Mutating a nanobody against ribosomal protein bL21

Target, large ribosomal subunit protein bL21: MYAVIATGGKQYKVQEGDAIYVEKIAAEVDSTIELNEVLAVSKEDGLVLGKPVVEGAKVVAKVEAQGKSKKIIVFKYKRKKDYRRKRGHRQAYTKLVIEKIQA

Starting nanobody, numbered sequentially along its chain: EVQLVESGGGLVQAGGSLRLFCAASGFTVSDYNMAWLRQAPGKRREWVAMITRENIIAYADSVKDRFTISRDNAKNTVSLQMNSLKPEDTAIYFCAATKTNDPDYDNKDYHWGQGTQVTVSS

This is the structural model for those sequences.
């Protein structure tokens, strides 16, 4: 089962257990968040598309880290991630671990 | 003139429920990150829940599954439904608004209400 979610003007295809890097969310590390802009959910019964969102669907994630990295946002979430300290220009990000897709 | 006014606080028995409201004026709640924080006597102010302008909802671990934040754009309000209340939930609850994604709620870029008292008795 996967979902397509929108946050920070970008879309992410996610499964439970995935880690993604998104535009910074003002939540503390170890917080639980609910991503309610779910555009699609792939279930065993087929694909459910939103109009524009799938009503009643949400993706529950945990904030694993808050950081800044100019390049992590341009690297797609498929890459193995580390948190790197960089000096100078860094784009703020939030690392989320997808815990549950509720649809 | 930006204003936030909390209401709905009171005394409740443990296991009970309360719903807090935050009425905003001078700005549109959907344009701001809106949050609830609380401060118990002798403790630092702690973050409780947030709803962002992108409609992302976040909860502190201590309240997840018990508290629900929601936003009513038509009434320009944010609310906090608090279920299964415990004595440790006793605090002054504050509504806050900001356009920043910085989690430092002591930042002067935050607008604050005056707070509403919630007291949970055993």
């Amino acid at each position: 089962m996967y979902a397509v979610i929108a946050t920070g003007g970008k879309q992410y295809k996610v499964q439970e257990g995935d880690a993604i890097y998104v535009e910074k969310i003002a939540a503390e590390v170890d917080s639980t968040i609910e991503l309610n802009e779910v555009l699609a959910v792939s279930k065993e019964d087929g694909l459910v598309l939103g109009k524009p969102v799938v009503e009643g669907a949400k993706v529950v994630a945990k904030v694993e880290a808050q950081g800044k990295s100019k390049k992590i946002i341009v690297f797609k979430y498929k890459r193995k991630k580390d948190y790197r300290r960089k000096r100078g220009h860094r784009q703020a990000y939030t690392k989320l671990v997808i815990e549950k897709i509720q649809a | 003139e930006v204003q936030l006014v909390e209401s709905g606080g009171g005394l409740v028995q443990a296991g009970g429920s309360l719903r807090l409201f935050c009425a905003a004026s001078g700005f549109t709640v959907s344009d701001y990150n809106m949050a609830w924080l609380r401060q118990a006597p002798g403790k630092r102010r702690e973050w409780v829940a947030m709803i962002t302008r992108e409609n992302i909802i976040a909860y502190a671990d201590s309240v997840k599954d018990r508290f629900t934040i929601s936003r009513d754009n038509a009434k320009n309000t944010v609310s906090l439904q608090m279920n299964s209340l415990k004595p440790e939930d006793t605090a002054i609850y504050f509504c806050a608004a900001t356009k920043t994604n910085d989690p430092d709620y002591d930042n002067k870029d935050y607008h604050w209400g005056q707070g509403t008292q919630v007291t949970v008795s055993s």

All structures and changes in binding were computed predictions, and none was checked by measurement.

1. The first mutant combined E54->D in the nanobody's CDR2 with D102->T in CDR3. It was predicted to bind worse than the starting design, which served as the baseline. One mutation shortened an acidic side chain, and the other removed a negative charge. Neither design could be placed reliably on the target, so no contacts explained the loss.

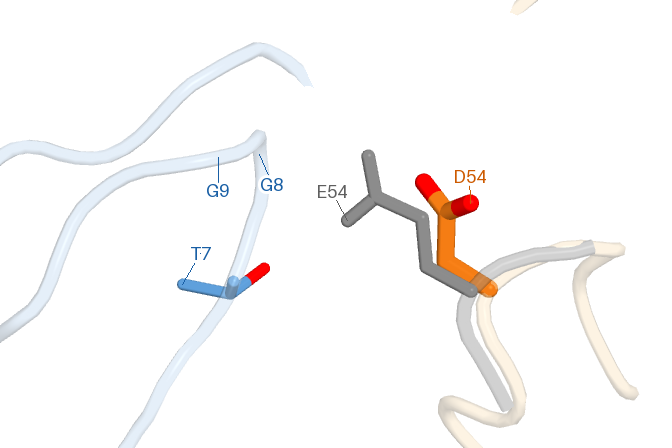
Binder mutation E54->D near target T7, G8 and G9, with the old side chain in gray, the new one in orange and the target's residues in blue. Only one of the repeated predictions is pictured each time, with dashes for its possible hydrogen bonds; the text follows the consensus of the predictions, so the two can differ.

2. With N55->Q in CDR2, predicted affinity fell. Glutamine kept the amide but carried it one carbon farther from the backbone. The binding mode remained uncertain, so a preference for the shorter reach could only be inferred.

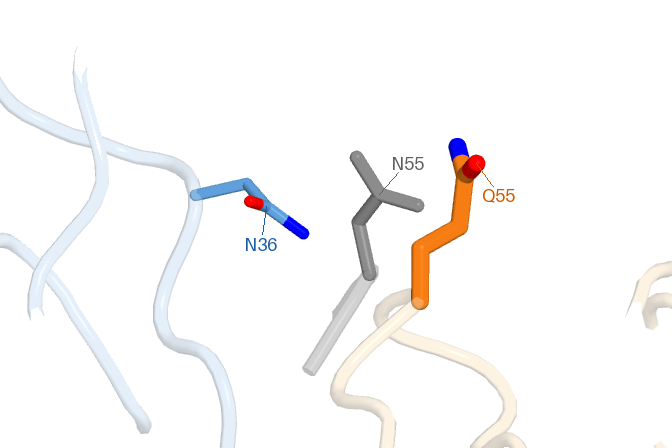
Binder mutation N55->Q beside target N36.

3. The CDR2 pair M50->W and E54->S scored below the baseline. A flexible side chain became a bulky aromatic one, and an acid became a small alcohol. Without a dependable model of the complex, the effect could not be traced to either.

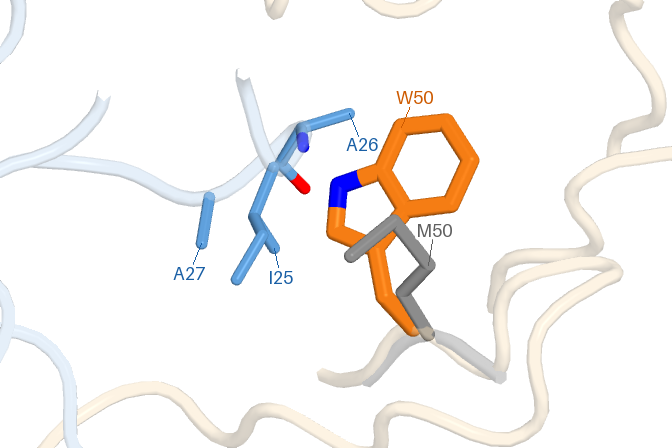
Binder mutation M50->W with target I25, A26 and A27.

4. The predicted effect of N33->T in CDR1 was negative. Threonine replaced the amide with a hydroxyl on a beta-branched side chain. Again there was no settled interface to interpret, and the starting design remained the baseline.

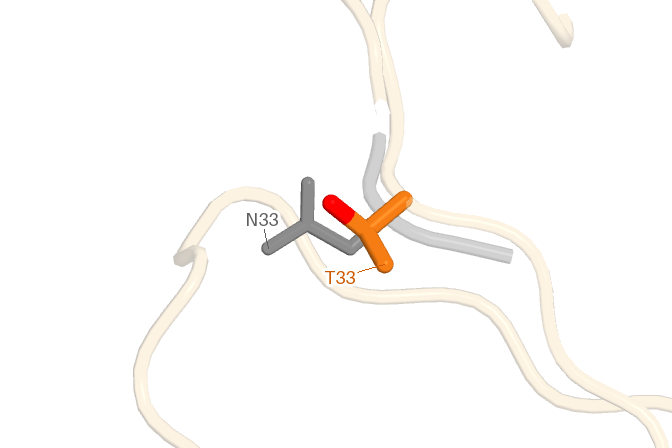
Binder mutation N33->T, with no target residue near enough to be drawn.

5. The I57->L mutant, altered in CDR2, was predicted to bind better and became the baseline. The nanobody now took a well-defined position, in which its L57 formed a backbone-to-backbone hydrogen bond with E34, on a target strand, and also rested against that residue. Leucine branches one carbon farther from the backbone than isoleucine, which may have let the two main chains pair more comfortably.

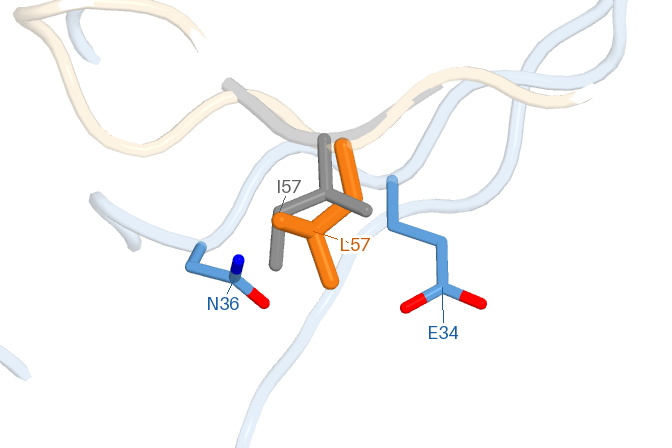
Binder mutation I57->L beside target E34 and N36.

6. When M50->D and L57->K were made together in CDR2, predicted affinity fell sharply. In the baseline, binder M50 lay against target A26 and A27, while binder L57 paired with target E34. The mutant had no reliable placement. Burying an aspartate beside two alanines would plausibly be costly, and any attraction between the lysine and target E34 did not rescue the design, but the two effects were not separated.

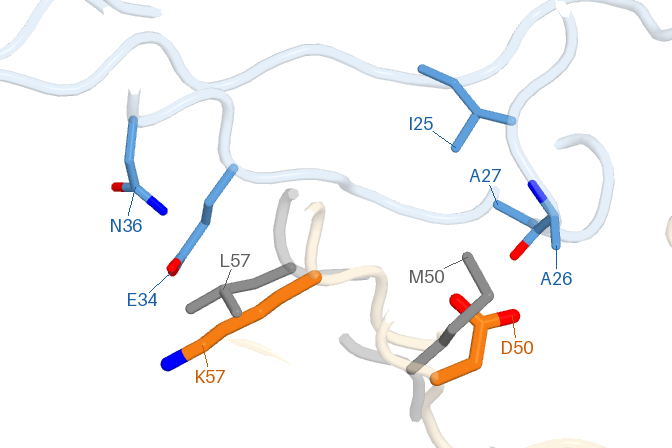
Binder mutations L57->K and M50->D with target I25, A26, A27, E34 and N36.

7. D102->F in CDR3 scored far below the baseline. The aspartate had only grazed target A26, yet with phenylalanine the whole binding mode became uncertain. So light a contact did not explain so large a loss. The small, charged side chain may have helped to hold the loop in shape.

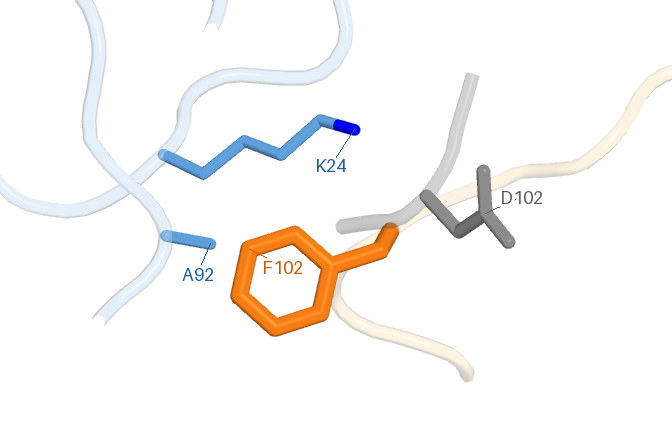
Binder mutation D102->F with target K24 and A92.

8. Y110->W, also in CDR3, left predicted affinity about the same and was not kept. Neither ring made a lasting contact with the target, which probably explained why one aromatic residue could stand in for the other.

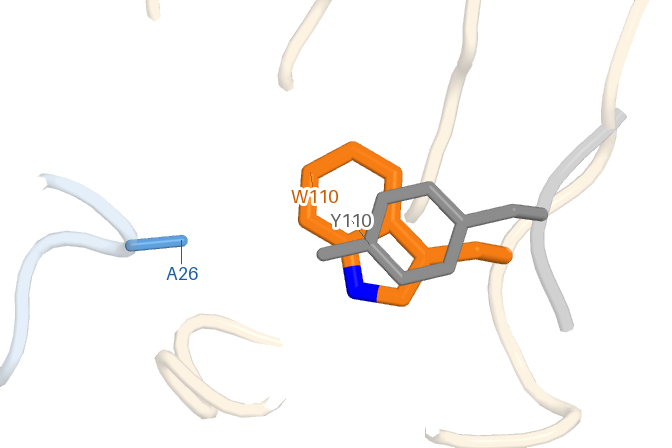
Binder mutation Y110->W with target A26.

9. The CDR2 mutant Y59->R scored about level with the baseline, so tyrosine stayed. Both residues made a main-chain hydrogen bond to the backbone of target T32, and arginine added a salt bridge to target E34. Salt bridges at a protein surface often yield little, because both charges must give up contact with water. The shared backbone bond seemed to be what mattered here.

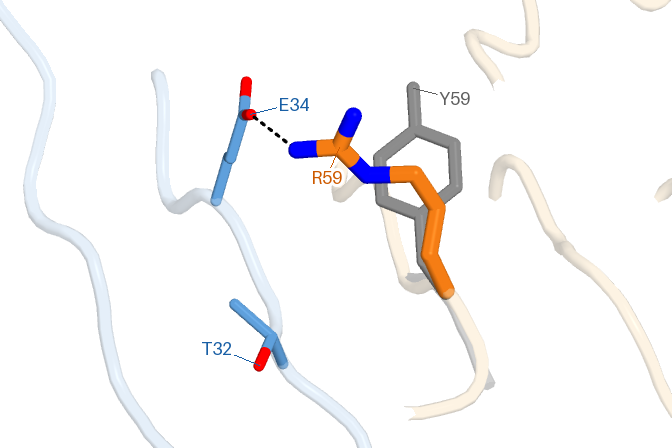
Binder mutation Y59->R beside target T32 and E34.

10. A58->N in CDR2 had a strongly negative predicted effect. The alanine had made light contact with target A27, T32 and I33, and with asparagine the nanobody could no longer be positioned with confidence. Binder position 58 lay between the two residues that bonded to the target's backbone, so a larger side chain may have pushed the paired strands apart.

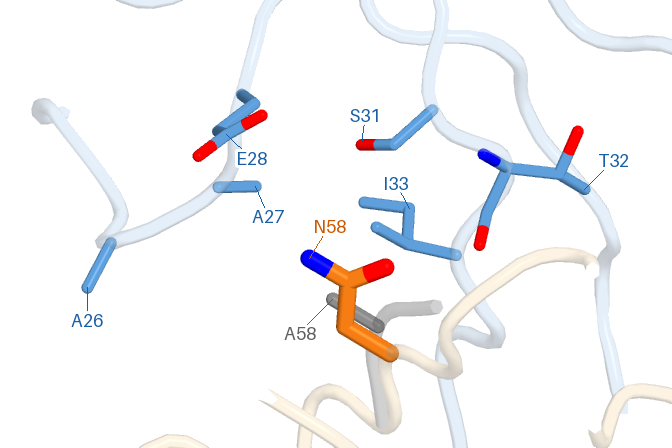
Binder mutation A58->N among target A26, A27, E28, S31, T32 and I33.

11. Predicted affinity was lower with L57->S in CDR2. Leucine had supplied both a backbone hydrogen bond and packing at target E34, whereas the serine mutant gave no trustworthy complex. Serine has the same backbone groups, so the loss suggested that the side chain also needed enough bulk to lie against the target.

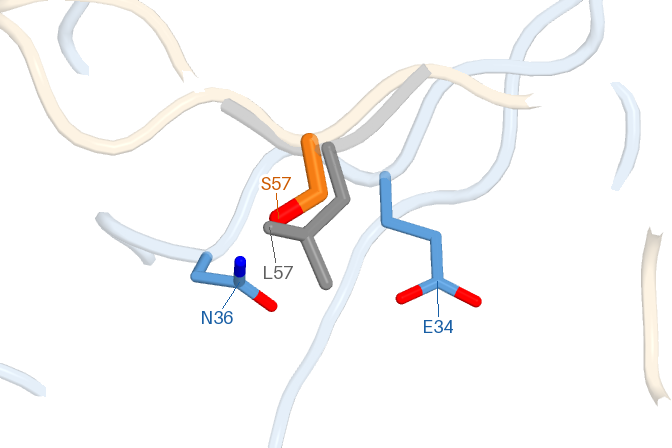
Binder mutation L57->S beside target E34 and N36.

12. A mutant carrying D31->S in CDR1 and L57->I in CDR2 was predicted to bind worse. Binder D31 had no persistent target contact, while binder L57 had paired with target E34, and after the change the placement was uncertain again. The return to isoleucine was the likelier cause, since it undid the gain of mutant 5, although D31->S was not tested alone.

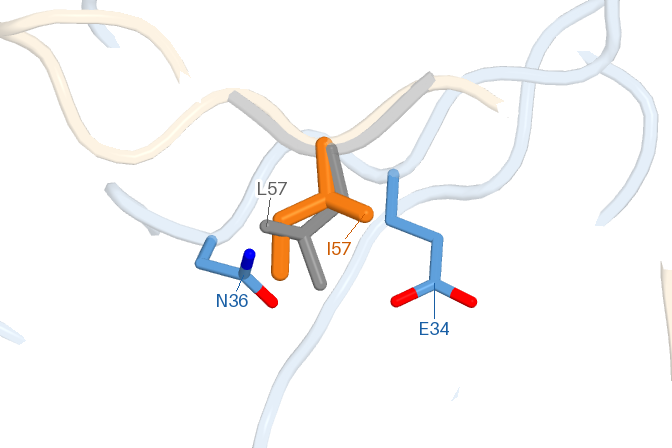
Binder mutation L57->I beside target E34 and N36.

13. The predicted effect of L57->N was roughly neutral, and leucine was retained. Asparagine preserved the backbone bond and the packing at target E34, and it added another hydrogen bond to that residue. Leucine and asparagine differ in polarity but are similar in size, and both branch at the gamma carbon. Set beside isoleucine and serine, they suggested that shape counted for more than hydrophobicity at this position.

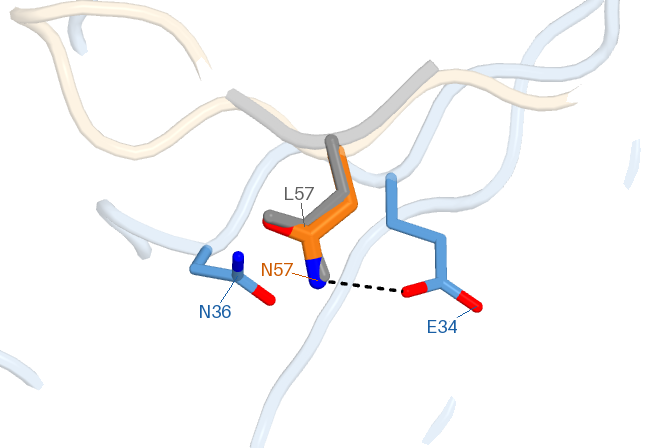
Binder mutation L57->N beside target E34 and N36.

14. With T52->N in CDR2, predicted affinity rose sharply, and this mutant became the baseline, carrying L57 with it. Threonine and asparagine each only brushed target I25, and binder M50 actually lost its packing against target A26. The contacts therefore did not account for the gain. Asparagine often stabilizes turns, so it may have favored a CDR2 conformation suited to the target.

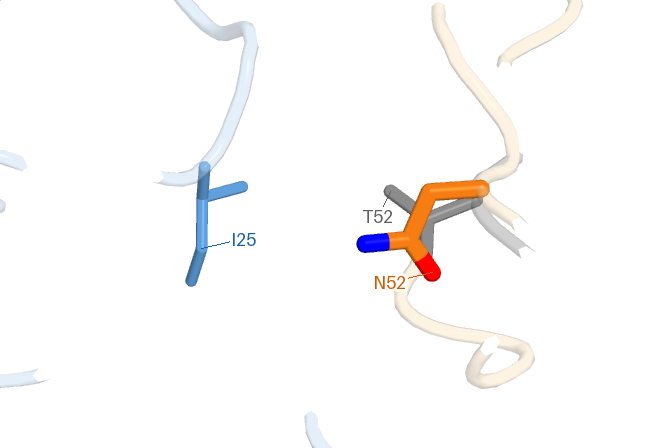
Binder mutation T52->N near target I25.

15. E54->L in CDR2 scored below the new baseline. The glutamate had packed against target T7 and formed hydrogen bonds with both T7 and the backbone of target G8. Leucine made only glancing contact with the pair. Its side chain cannot accept hydrogen bonds, which probably made it a poor partner for this polar patch.

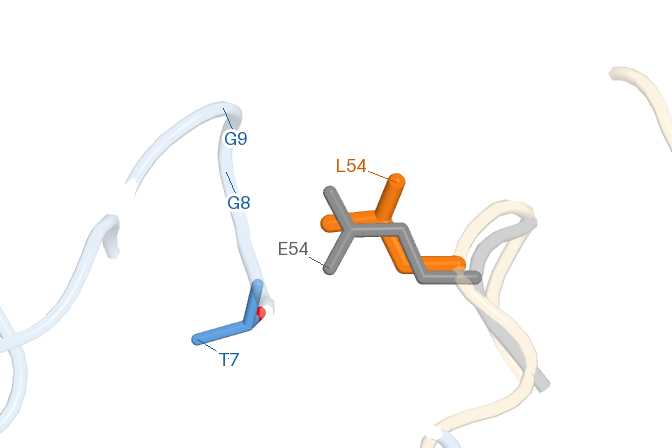
Binder mutation E54->L near target T7, G8 and G9.

16. The CDR3 mutations T98->S and P103->T together had a positive predicted effect, and both entered the baseline. Binder position 98 had no stable target contact before or after. At binder position 103, proline had lain against target K24 and A26, whereas threonine lay against A26 and A27. Removing the rigid proline may have let CDR3 settle better along this target loop, but an indirect contribution from the serine could not be excluded.

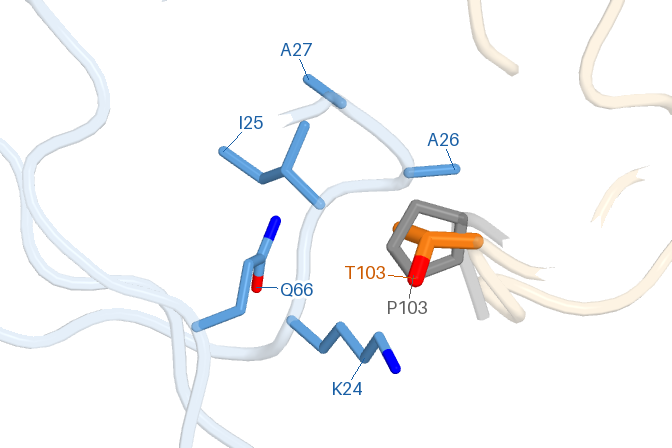
Binder mutation P103->T with target K24, I25, A26, A27 and Q66.

17. Combining L57->H and A58->Y in CDR2 gave a much lower predicted affinity. Histidine kept leucine's backbone bond and packing at target E34. Tyrosine pressed against target A27, S31 and I33, where alanine had made only light contacts, and binder M50 regained target A26. However, binder W47 lost its packing against target A27 and S31, and binder Y59 lost its backbone bond to target T32. The large ring probably displaced these neighbors, in keeping with mutant 10, though the histidine's share was not isolated.

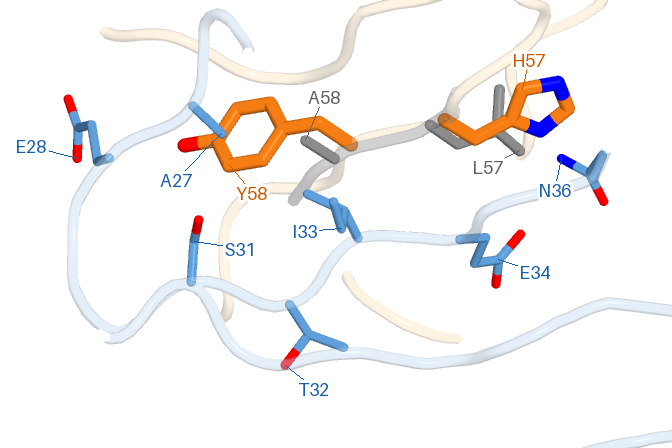
Binder mutations A58->Y and L57->H with target A27, S31, T32, I33 and E34.

The best design was mutant 16, which carried T52->N, I57->L, T98->S and P103->T. It was predicted to bind far better than the starting nanobody, and its interface was modelled with confidence.

Final sequence: EVQLVESGGGLVQAGGSLRLFCAASGFTVSDYNMAWLRQAPGKRREWVAMINRENILAYADSVKDRFTISRDNAKNTVSLQMNSLKPEDTAIYFCAASKTNDTDYDNKDYHWGQGTQVTVSS

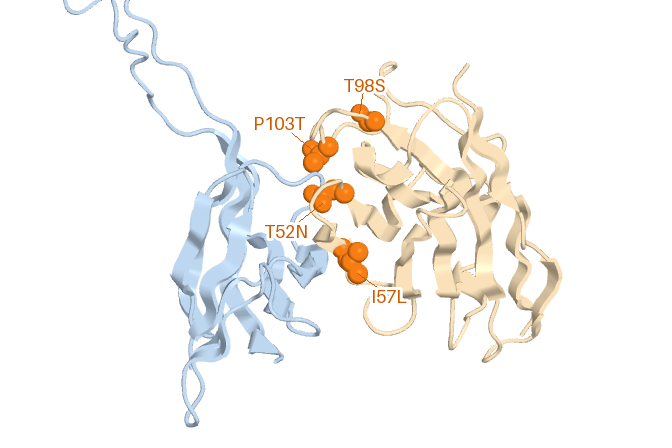
The whole final complex, with the target in pale blue, the binder in pale orange and the side chains that differ from the start as orange spheres.

Overall, the predictions favored a binder whose CDR2 ran along the target strand from T32 to L35. Binder positions 57 and 59 supplied the backbone hydrogen bonds to target E34 and T32. Position 57 did best with a medium, gamma-branched side chain, leucine or asparagine, while 59 accepted tyrosine or arginine. Between them, position 58 was best left as a small alanine. Nearby, binder I56 made hydrophobic contact with target I25 and L35, and binder N55 formed a backbone hydrogen bond with target N36. Glutamate at binder position 54 suited the hydrogen-bonding groups of target T7 and G8, and asparagine at binder position 52 was strongly favored for reasons the contacts did not reveal.

The target loop from K24 to E28 formed the other main part of the site. Binder N101 lay against target K24 and bonded to its backbone, and binder T103, introduced together with S98, covered target A26 and A27. From the nanobody framework, the aromatic W47 packed against target A27, E28 and S31, and binder K64 leaned on target T32.

On the binder, the predictions argued against enlarging position 58, placing isoleucine or serine at 57, or replacing the acids at 54 and 102 with hydrophobic residues. Glutamine at 55 and threonine at 33 were unfavorable in the starting design, and replacements of M50 fared poorly, though only in double mutants. Extra side-chain bonds to target E34 brought no predicted gain, and extra packing was disfavored when it came with the loss of backbone pairing and framework contacts.